Side-chain replacements in a minibinder against a Bradymonadales polyketide cyclase / dehydrase and lipid transport protein

The target is a polyketide cyclase / dehydrase and lipid transport protein from Bradymonadales.

Target sequence: MALRYTLSHHVNAPPEAVFAAMLDIEGFGAWMENFVRVERLDEGEVGPGSSWREVRNIMGREGAEVFEVRSMEANRRLELYVDGKKGTTGRGEYRYVYELEARDGGTDVQLHGEMEMGAIFNLFGRLMLPMFKKMVRKDLEALARYVERKGQA

Starting binder sequence: MLKVDIKEKDGKTFVEVTLTIEYKGEEKSFTIKLKADKILNPEEIFYYVLYAGYQAVSQAVDYVQ

Modelled complex:
Amino acid sequence: MALRYTLSHHVNAPPEAVFAAMLDIEGFGAWMENFVRVERLDEGEVGPGSSWREVRNIMGREGAEVFEVRSMEANRRLELYVDGKKGTTGRGEYRYVYELEARDGGTDVQLHGEMEMGAIFNLFGRLMLPMFKKMVRKDLEALARYVERKGQA
Amino acid sequence: MLKVDIKEKDGKTFVEVTLTIEYKGEEKSFTIKLKADKILNPEEIFYYVLYAGYQAVSQAVDYVQ
Repeated sequence: MALRYTLSHHVNAPPEAVFAAMLDIEGFGAWMENFVRVERLDEGEVGPGSSWREVRNIMGREGAEVFEVRSMEANRRLELYVDGKKGTTGRGEYRYVYELEARDGGTDVQLHGEMEMGAIFNLFGRLMLPMFKKMVRKDLEALARYVERKGQA
Repeated sequence: MLKVDIKEKDGKTFVEVTLTIEYKGEEKSFTIKLKADKILNPEEIFYYVLYAGYQAVSQAVDYVQ
């Protein structure tokens, strides 16, 4: 059974700027919370099948996750997948779908998240979901501030 | 057996969770250490302990498989 959540945030920048920052993998360290390093795992222009390893300091420990682009529509939609078996925890599958809509000269970003941790660990996921949502929201807000600052420069 | 140790020092919080199991006649322990750069309130402590416990159980399951 998958655990699902939705987050929304308005960014005072056009969808093109938001989307570009989301795909600027080498630039993630400029805005991501608790960032340590990122390593691109494929080559070429970012598109479906592109992947990277993203390392963060979570609660005093380095944690790594491998992200893969599953689908994308330029400036409108980005679907990311994480196979937890390739990361530090070794567990779970995670999906993040970002939808961008131009509004009032800026962008409404909606994030649909899914987590599947297996029968034994789904209860842990259910109990930890508020914490995971908070972490994801902080990243979304950090992205927003970064893109808004960059547009003002 | 699950052991939880929480310490506050110099404006920081340290959370340590140790899970000890018996497998094939031997004791095996899995220790997860977490840190916050602030003093945690009770709700935050709950999530730190829960997250550490999840990681310890995950390591134990991997070990016995």

All structures and outcomes described here are computed predictions, not experimental measurements.

1. K33Y/Y48M/Y51W is predicted to be neutral relative to the starting design, which remains the incumbent. On the binder helix, Met48 keeps the contact with target Met59, while Trp51 trades target Ile58 and Met131 for Thr89 and Phe132. On the binder's third strand, Tyr33 gains a backbone hydrogen bond to target Arg61 as Ile32 loses its packing there. These gains and losses may cancel.

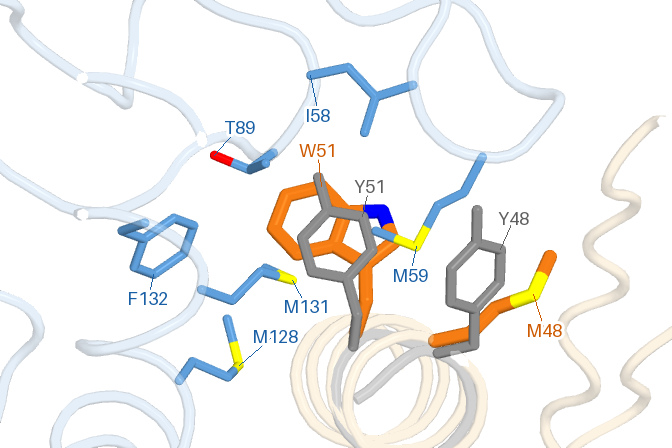
Y51W and Y48M near target Ile58, Met59, Thr89, Met131 and Phe132, with old side chains gray, new ones orange and target residues blue. Throughout, dashed lines are the polar contacts of just the one model drawn; a bond that most other predictions lack is treated as absent in the text.

2. L50F/V57M is expected to hurt. In the incumbent's helix, Leu50 lies against target Phe124, Leu127 and Met128, and Val57 against target Phe121 and Phe124. The mutant cannot be placed reliably on the target. Larger side chains may fit this hydrophobic surface poorly, although neither replacement is tested alone.

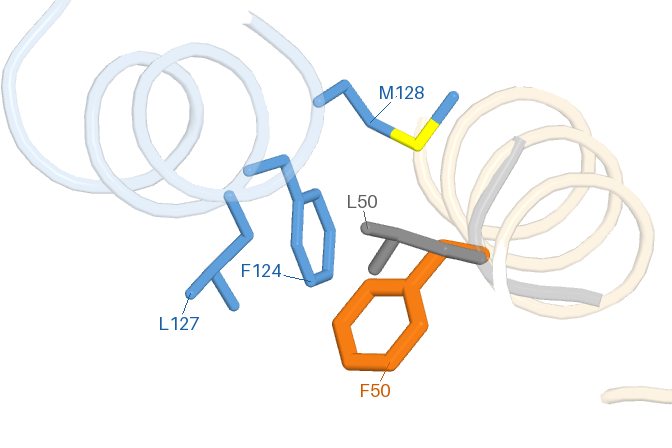
L50F beside target Phe124, Leu127 and Met128.

3. For K33E/K35E/L50F, the predicted effect is deleterious. Phenylalanine again replaces binder Leu50, now with charge reversals at strand residues Lys33, which grazes target Arg61, and Lys35, whose backbone pairs with target Met59 and Gly60. No dependable binding geometry emerges. The recurrence of L50F makes it a suspect, but the glutamates may also contribute.

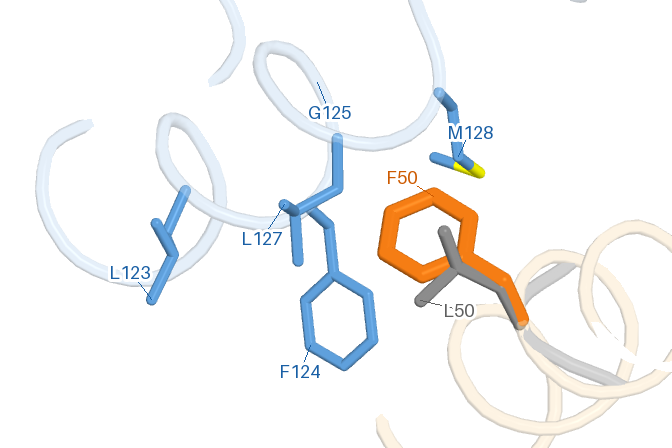
L50F, with the mutant overlaid on the incumbent's pose, near target Phe124, Leu127 and Met128.

4. L50R/G53V/Y54A is predicted to be strongly deleterious, and the mutant's position on the target is uncertain. The binder gains a charge at the hydrophobic Leu50 site and bulk at Gly53, beside target Phe124. It also loses the Tyr54 ring that covers target Met117, Phe121, Phe124 and Met128. Any of these could disrupt the nonpolar packing.

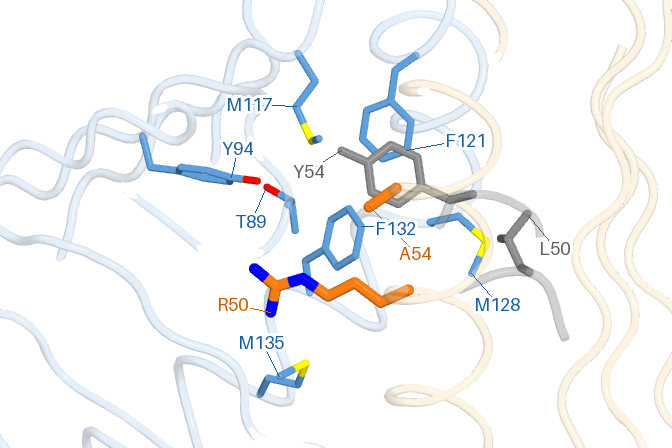
Y54A and L50R with target Met117, Phe121, Met128 and Phe132.

5. D62Q is expected to make little difference, so the incumbent stays. Binder Asp62, near the end of the helix, forms a salt bridge with target Arg91, whereas glutamine only brushes target Thr89 and Gly90. The backbone hydrogen bond from binder Ser58 to Arg91 also disappears. These interactions seem dispensable here, perhaps because water competes for them.

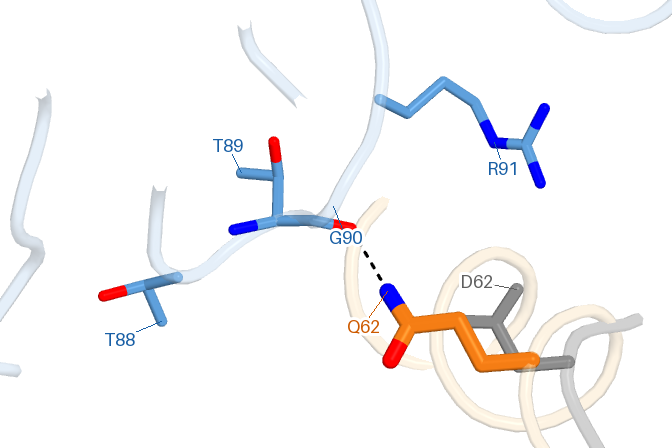
D62Q beside target Thr89, Gly90 and Arg91.

6. The mutant L34G/L50T is predicted to be deleterious and yields no trustworthy complex. Glycine removes the strand side chain that rests on target Met59 and Arg61, while threonine offers a smaller, more polar group to target Phe124, Leu127 and Met128. Lost hydrophobic contact at either site could account for the result.

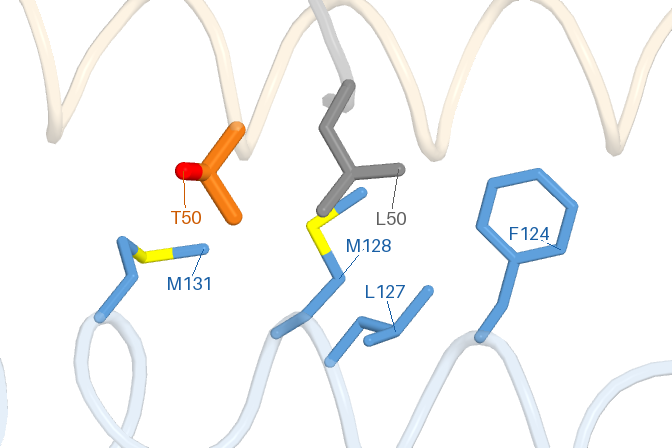
L50T facing target Phe124, Leu127, Met128 and Met131.

7. L50W/S58Q is expected to hurt severely. Ser58, on the incumbent's helix, hydrogen-bonds to target Arg91 and the backbone of target Thr89, while binder Leu50 meets the target's hydrophobic helix. Both replacements add bulk and may cause crowding, but the modelled complex is too uncertain to show new contacts.

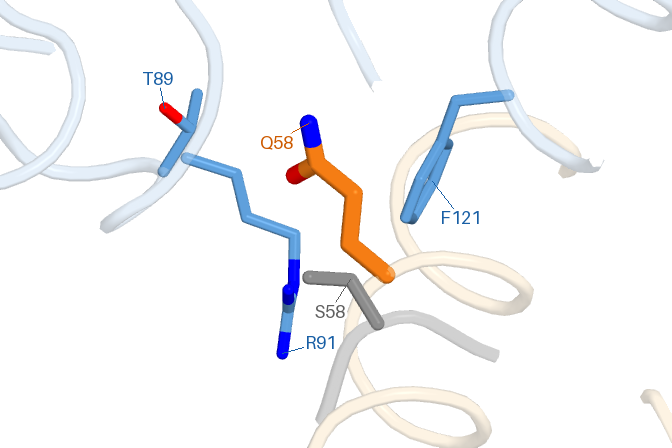
S58Q near target Thr89, Arg91 and Phe121.

8. G53A/Y54F is predicted to be beneficial, and this mutant becomes the incumbent. Binder Ala53 packs against target Phe124, which glycine scarcely reaches. Binder Phe54 retains the tyrosine's hydrophobic partners and adds target Thr89 and Arg91. Alanine generally favors helices, and losing the hydroxyl may let the ring settle closer, but the two contributions cannot be separated.

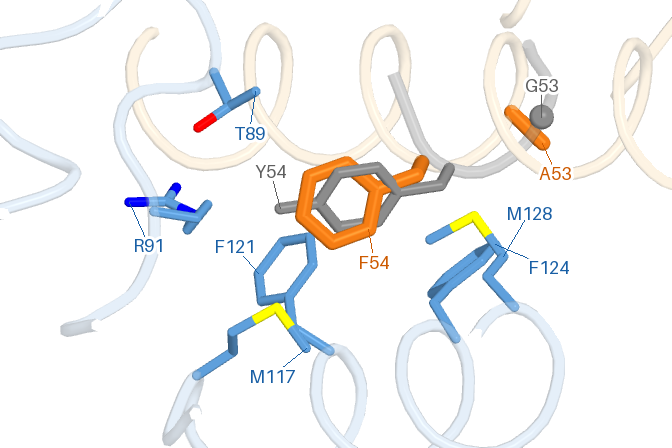
Y54F and G53A among target Thr89, Arg91, Met117, Phe121, Phe124 and Met128.

9. Against the new incumbent, V61L/D62R is expected to hurt. Binder Leu61 keeps valine's partners, target Arg91 and Phe121, but Arg62 exchanges the salt bridge for a hydrogen bond to the backbone of target Thr89. Arg91 also loses its packing with binder Phe54 and its bond to the Ser58 backbone. Since D62Q removes the bridge without evident cost, charge repulsion or leucine's extra bulk is the likelier cause.

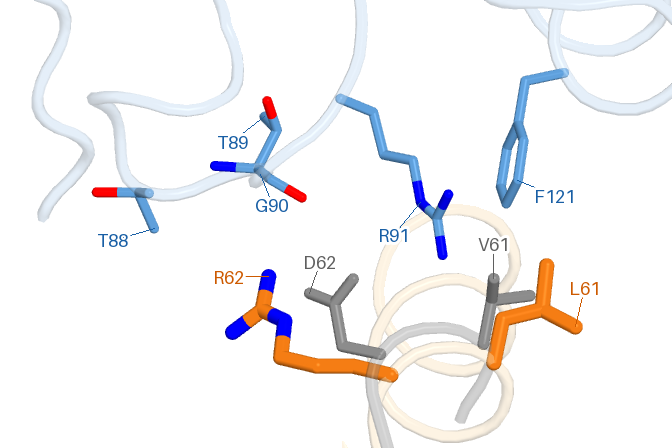
V61L and D62R beside target Thr89, Arg91 and Phe121.

10. S58Q alone is predicted to be deleterious. Glutamine touches target Thr89, Arg91 and Phe121 but makes none of serine's hydrogen bonds. Binder Ala53 also loses target Phe124, and binder Phe54 loses Thr89 and Arg91, suggesting that the longer side chain holds the helix away from the target.

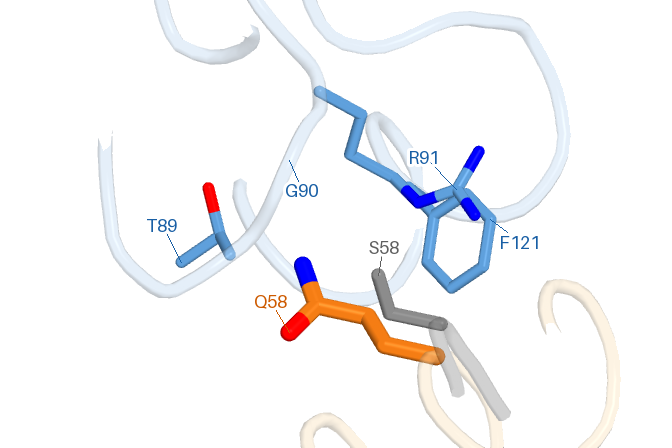
S58Q with target Thr89, Gly90, Arg91 and Phe121.

11. F54E/Q55H/S58Y is expected to hurt greatly, with no credible docked arrangement. In the binder, a carboxylate replaces the extensively packed Phe54 ring, and a bulky ring replaces the hydrogen-bonding Ser58. Either seems more disruptive than changing Gln55, which only skims target Arg61 in this incumbent, though the effects are not isolated.

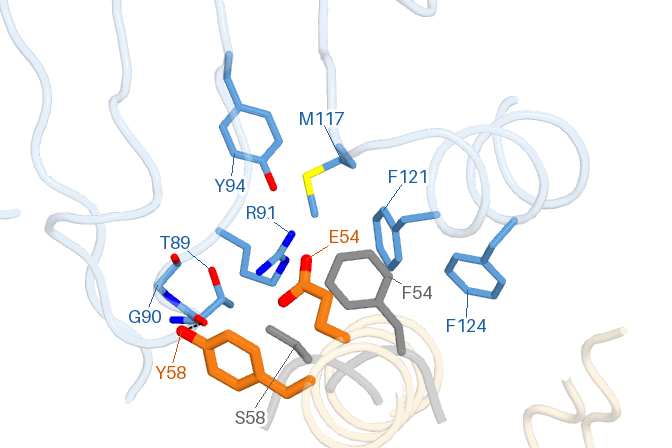
F54E and S58Y near target Thr89, Arg91, Met117, Phe121 and Phe124.

12. K35S is predicted to be beneficial and is carried forward into the incumbent. Serine at this strand position makes the same backbone-to-backbone hydrogen bonds with target Met59 and Gly60 as lysine does. These contacts do not explain the gain.

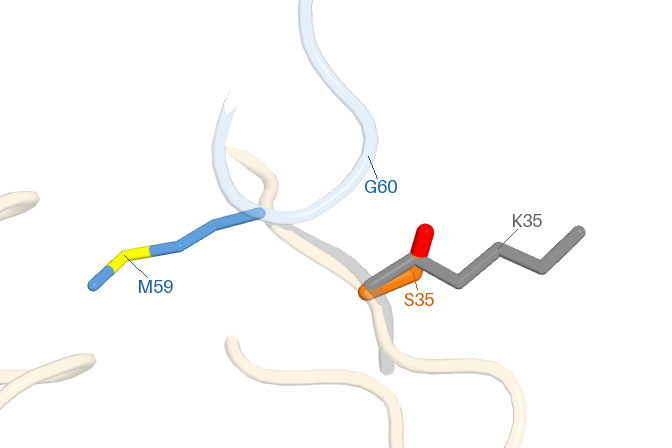
K35S alongside target Met59 and Gly60.

13. With S35H, the predicted effect is neutral, and serine is retained. Histidine preserves the backbone pairing with target Met59 and Gly60 and adds packing against Gly60, to no apparent advantage. An interaction made through the main chain can plausibly accommodate quite different side chains.

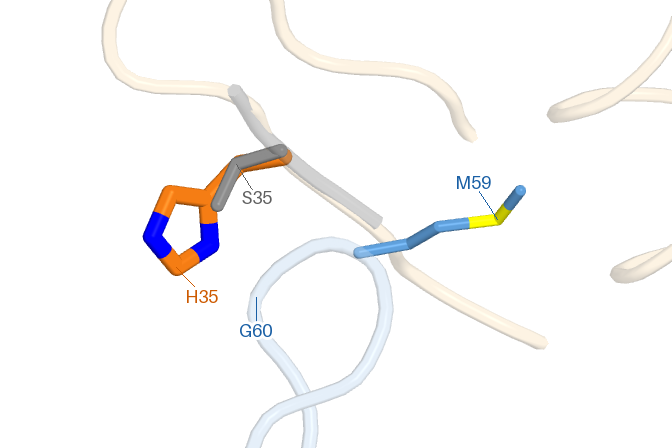
S35H alongside target Met59 and Gly60.

14. Q55L/V57L/Q59E is expected to help greatly, and all three helix replacements enter the incumbent. Binder Leu55 gives up glutamine's hydrogen bond to target Arg61 and instead packs against Arg61 and Thr89. Binder Glu59 forms a salt bridge with that arginine, which Gln59 hardly contacts. Binder Leu57 keeps target Phe121 and Phe124, while binder Tyr51 loses target Met128. Offering Arg61 both a nonpolar neighbor and an opposite charge may underlie the gain.

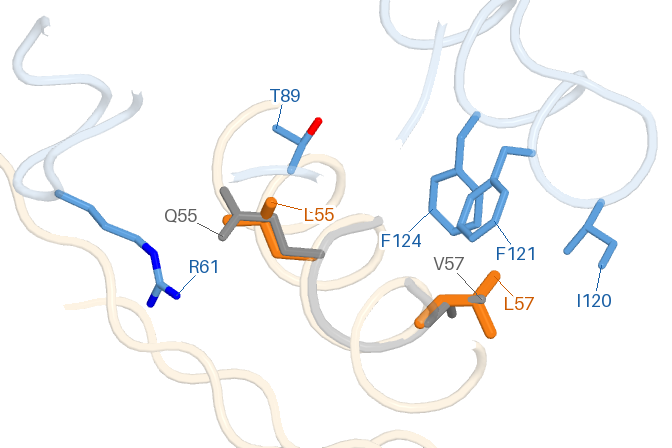
V57L and Q55L with target Arg61, Thr89, Phe121 and Phe124.

15. E22I/Y51F/S58K is predicted to be highly deleterious. Binder position 22, on the second strand, has no persistent target contact with either side chain. Binder Phe51 keeps target Met59 but exchanges Ile58 for Met128. Binder Lys58 loses serine's hydrogen bonds, and neighboring Phe54 and Leu55 lose contact with the target's Thr89 loop. The resemblance to S58Q implicates position 58 without establishing it as the cause.

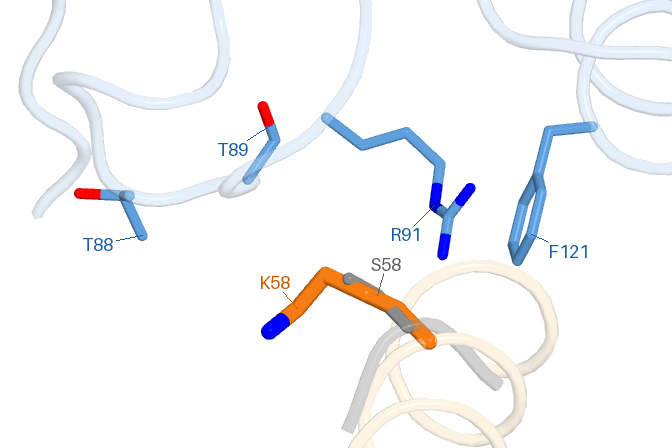
S58K near target Thr88, Thr89, Arg91 and Phe121.

16. Y48G is expected to hurt badly. Tyr48 on the binder helix rests against target Met59, which glycine can hardly reach. Binder Tyr51 also leaves Met59, picking up target Met128 instead. Because the first mutant tolerates Met48, the need is probably for a sizeable hydrophobic side chain rather than tyrosine specifically. Glycine may also destabilize the helix.

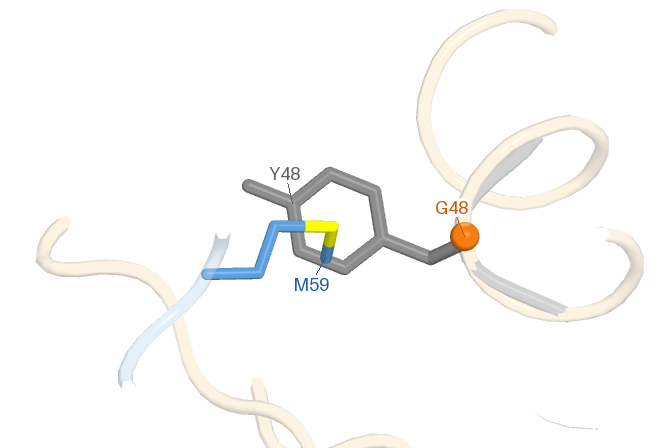
Y48G beside target Met59.

17. The reversion L57V is predicted to be neutral, and the incumbent keeps leucine. Both side chains pack against target Phe121 and Phe124. The large gain in mutant 14 therefore probably comes from Q55L, Q59E or their combination.

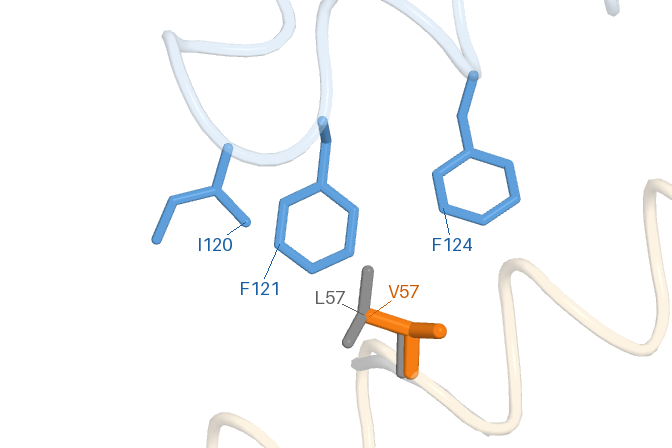
L57V facing target Ile120, Phe121 and Phe124.

18. S58K by itself is predicted to be strongly deleterious. Lysine contacts target Thr89, Arg91 and Phe121 without serine's hydrogen bonds. Binder Ile32, Phe54 and Leu55 lose target Arg61, Arg91 and Thr89, respectively, and new contacts with target Met128 and Ile120 do not compensate. This replacement could thus suffice to explain mutant 15. Lysine is long, like glutamine, and its positive charge beside Arg91 may add to the penalty.

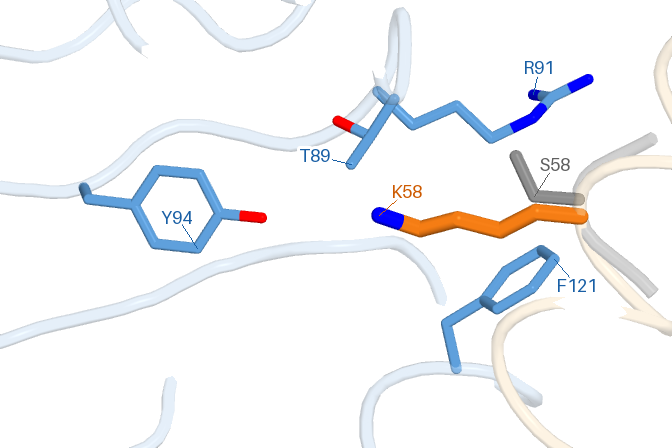
S58K with target Thr89, Arg91, Tyr94 and Phe121.

The best design overall is mutant 14, which carries K35S/G53A/Y54F/Q55L/V57L/Q59E. It is predicted to be far better than the starting design, and its interface is modelled with confidence.

Final binder sequence: MLKVDIKEKDGKTFVEVTLTIEYKGEEKSFTIKLSADKILNPEEIFYYVLYAAFLALSEAVDYVQ

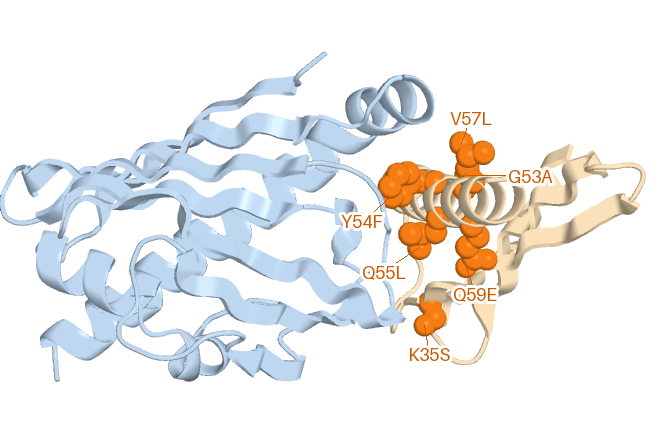
The final complex, with the target pale blue, the binder pale orange and side chains that differ from the start as orange spheres.

The predictions favor a binder helix that presents a closely fitted hydrophobic face to target Phe121, Phe124, Leu127 and Met128. That face comprises Leu50, Ala53 together with Phe54, and leucine or valine at 57. Every mutant that alters Leu50 fares worse, although each also carries other replacements. Binder position 58 favors serine, which is small and hydrogen-bonds to target Thr89 and Arg91, whereas the nearby salt bridge from binder Asp62 appears optional.

At the target's Met59 to Arg61 segment, the predictions favor backbone pairing through binder position 35, with serine or histidine rather than lysine. They also favor a substantial side chain at binder position 48 over Met59, and the binder pair Leu55 and Glu59 around Arg61. They most clearly disfavor glycine at 48 and long side chains at 58. On the weaker evidence of combined replacements, they also disfavor losing the ring at 54, removing the side chain at 34, or placing a positive charge at 62 beside target Arg91.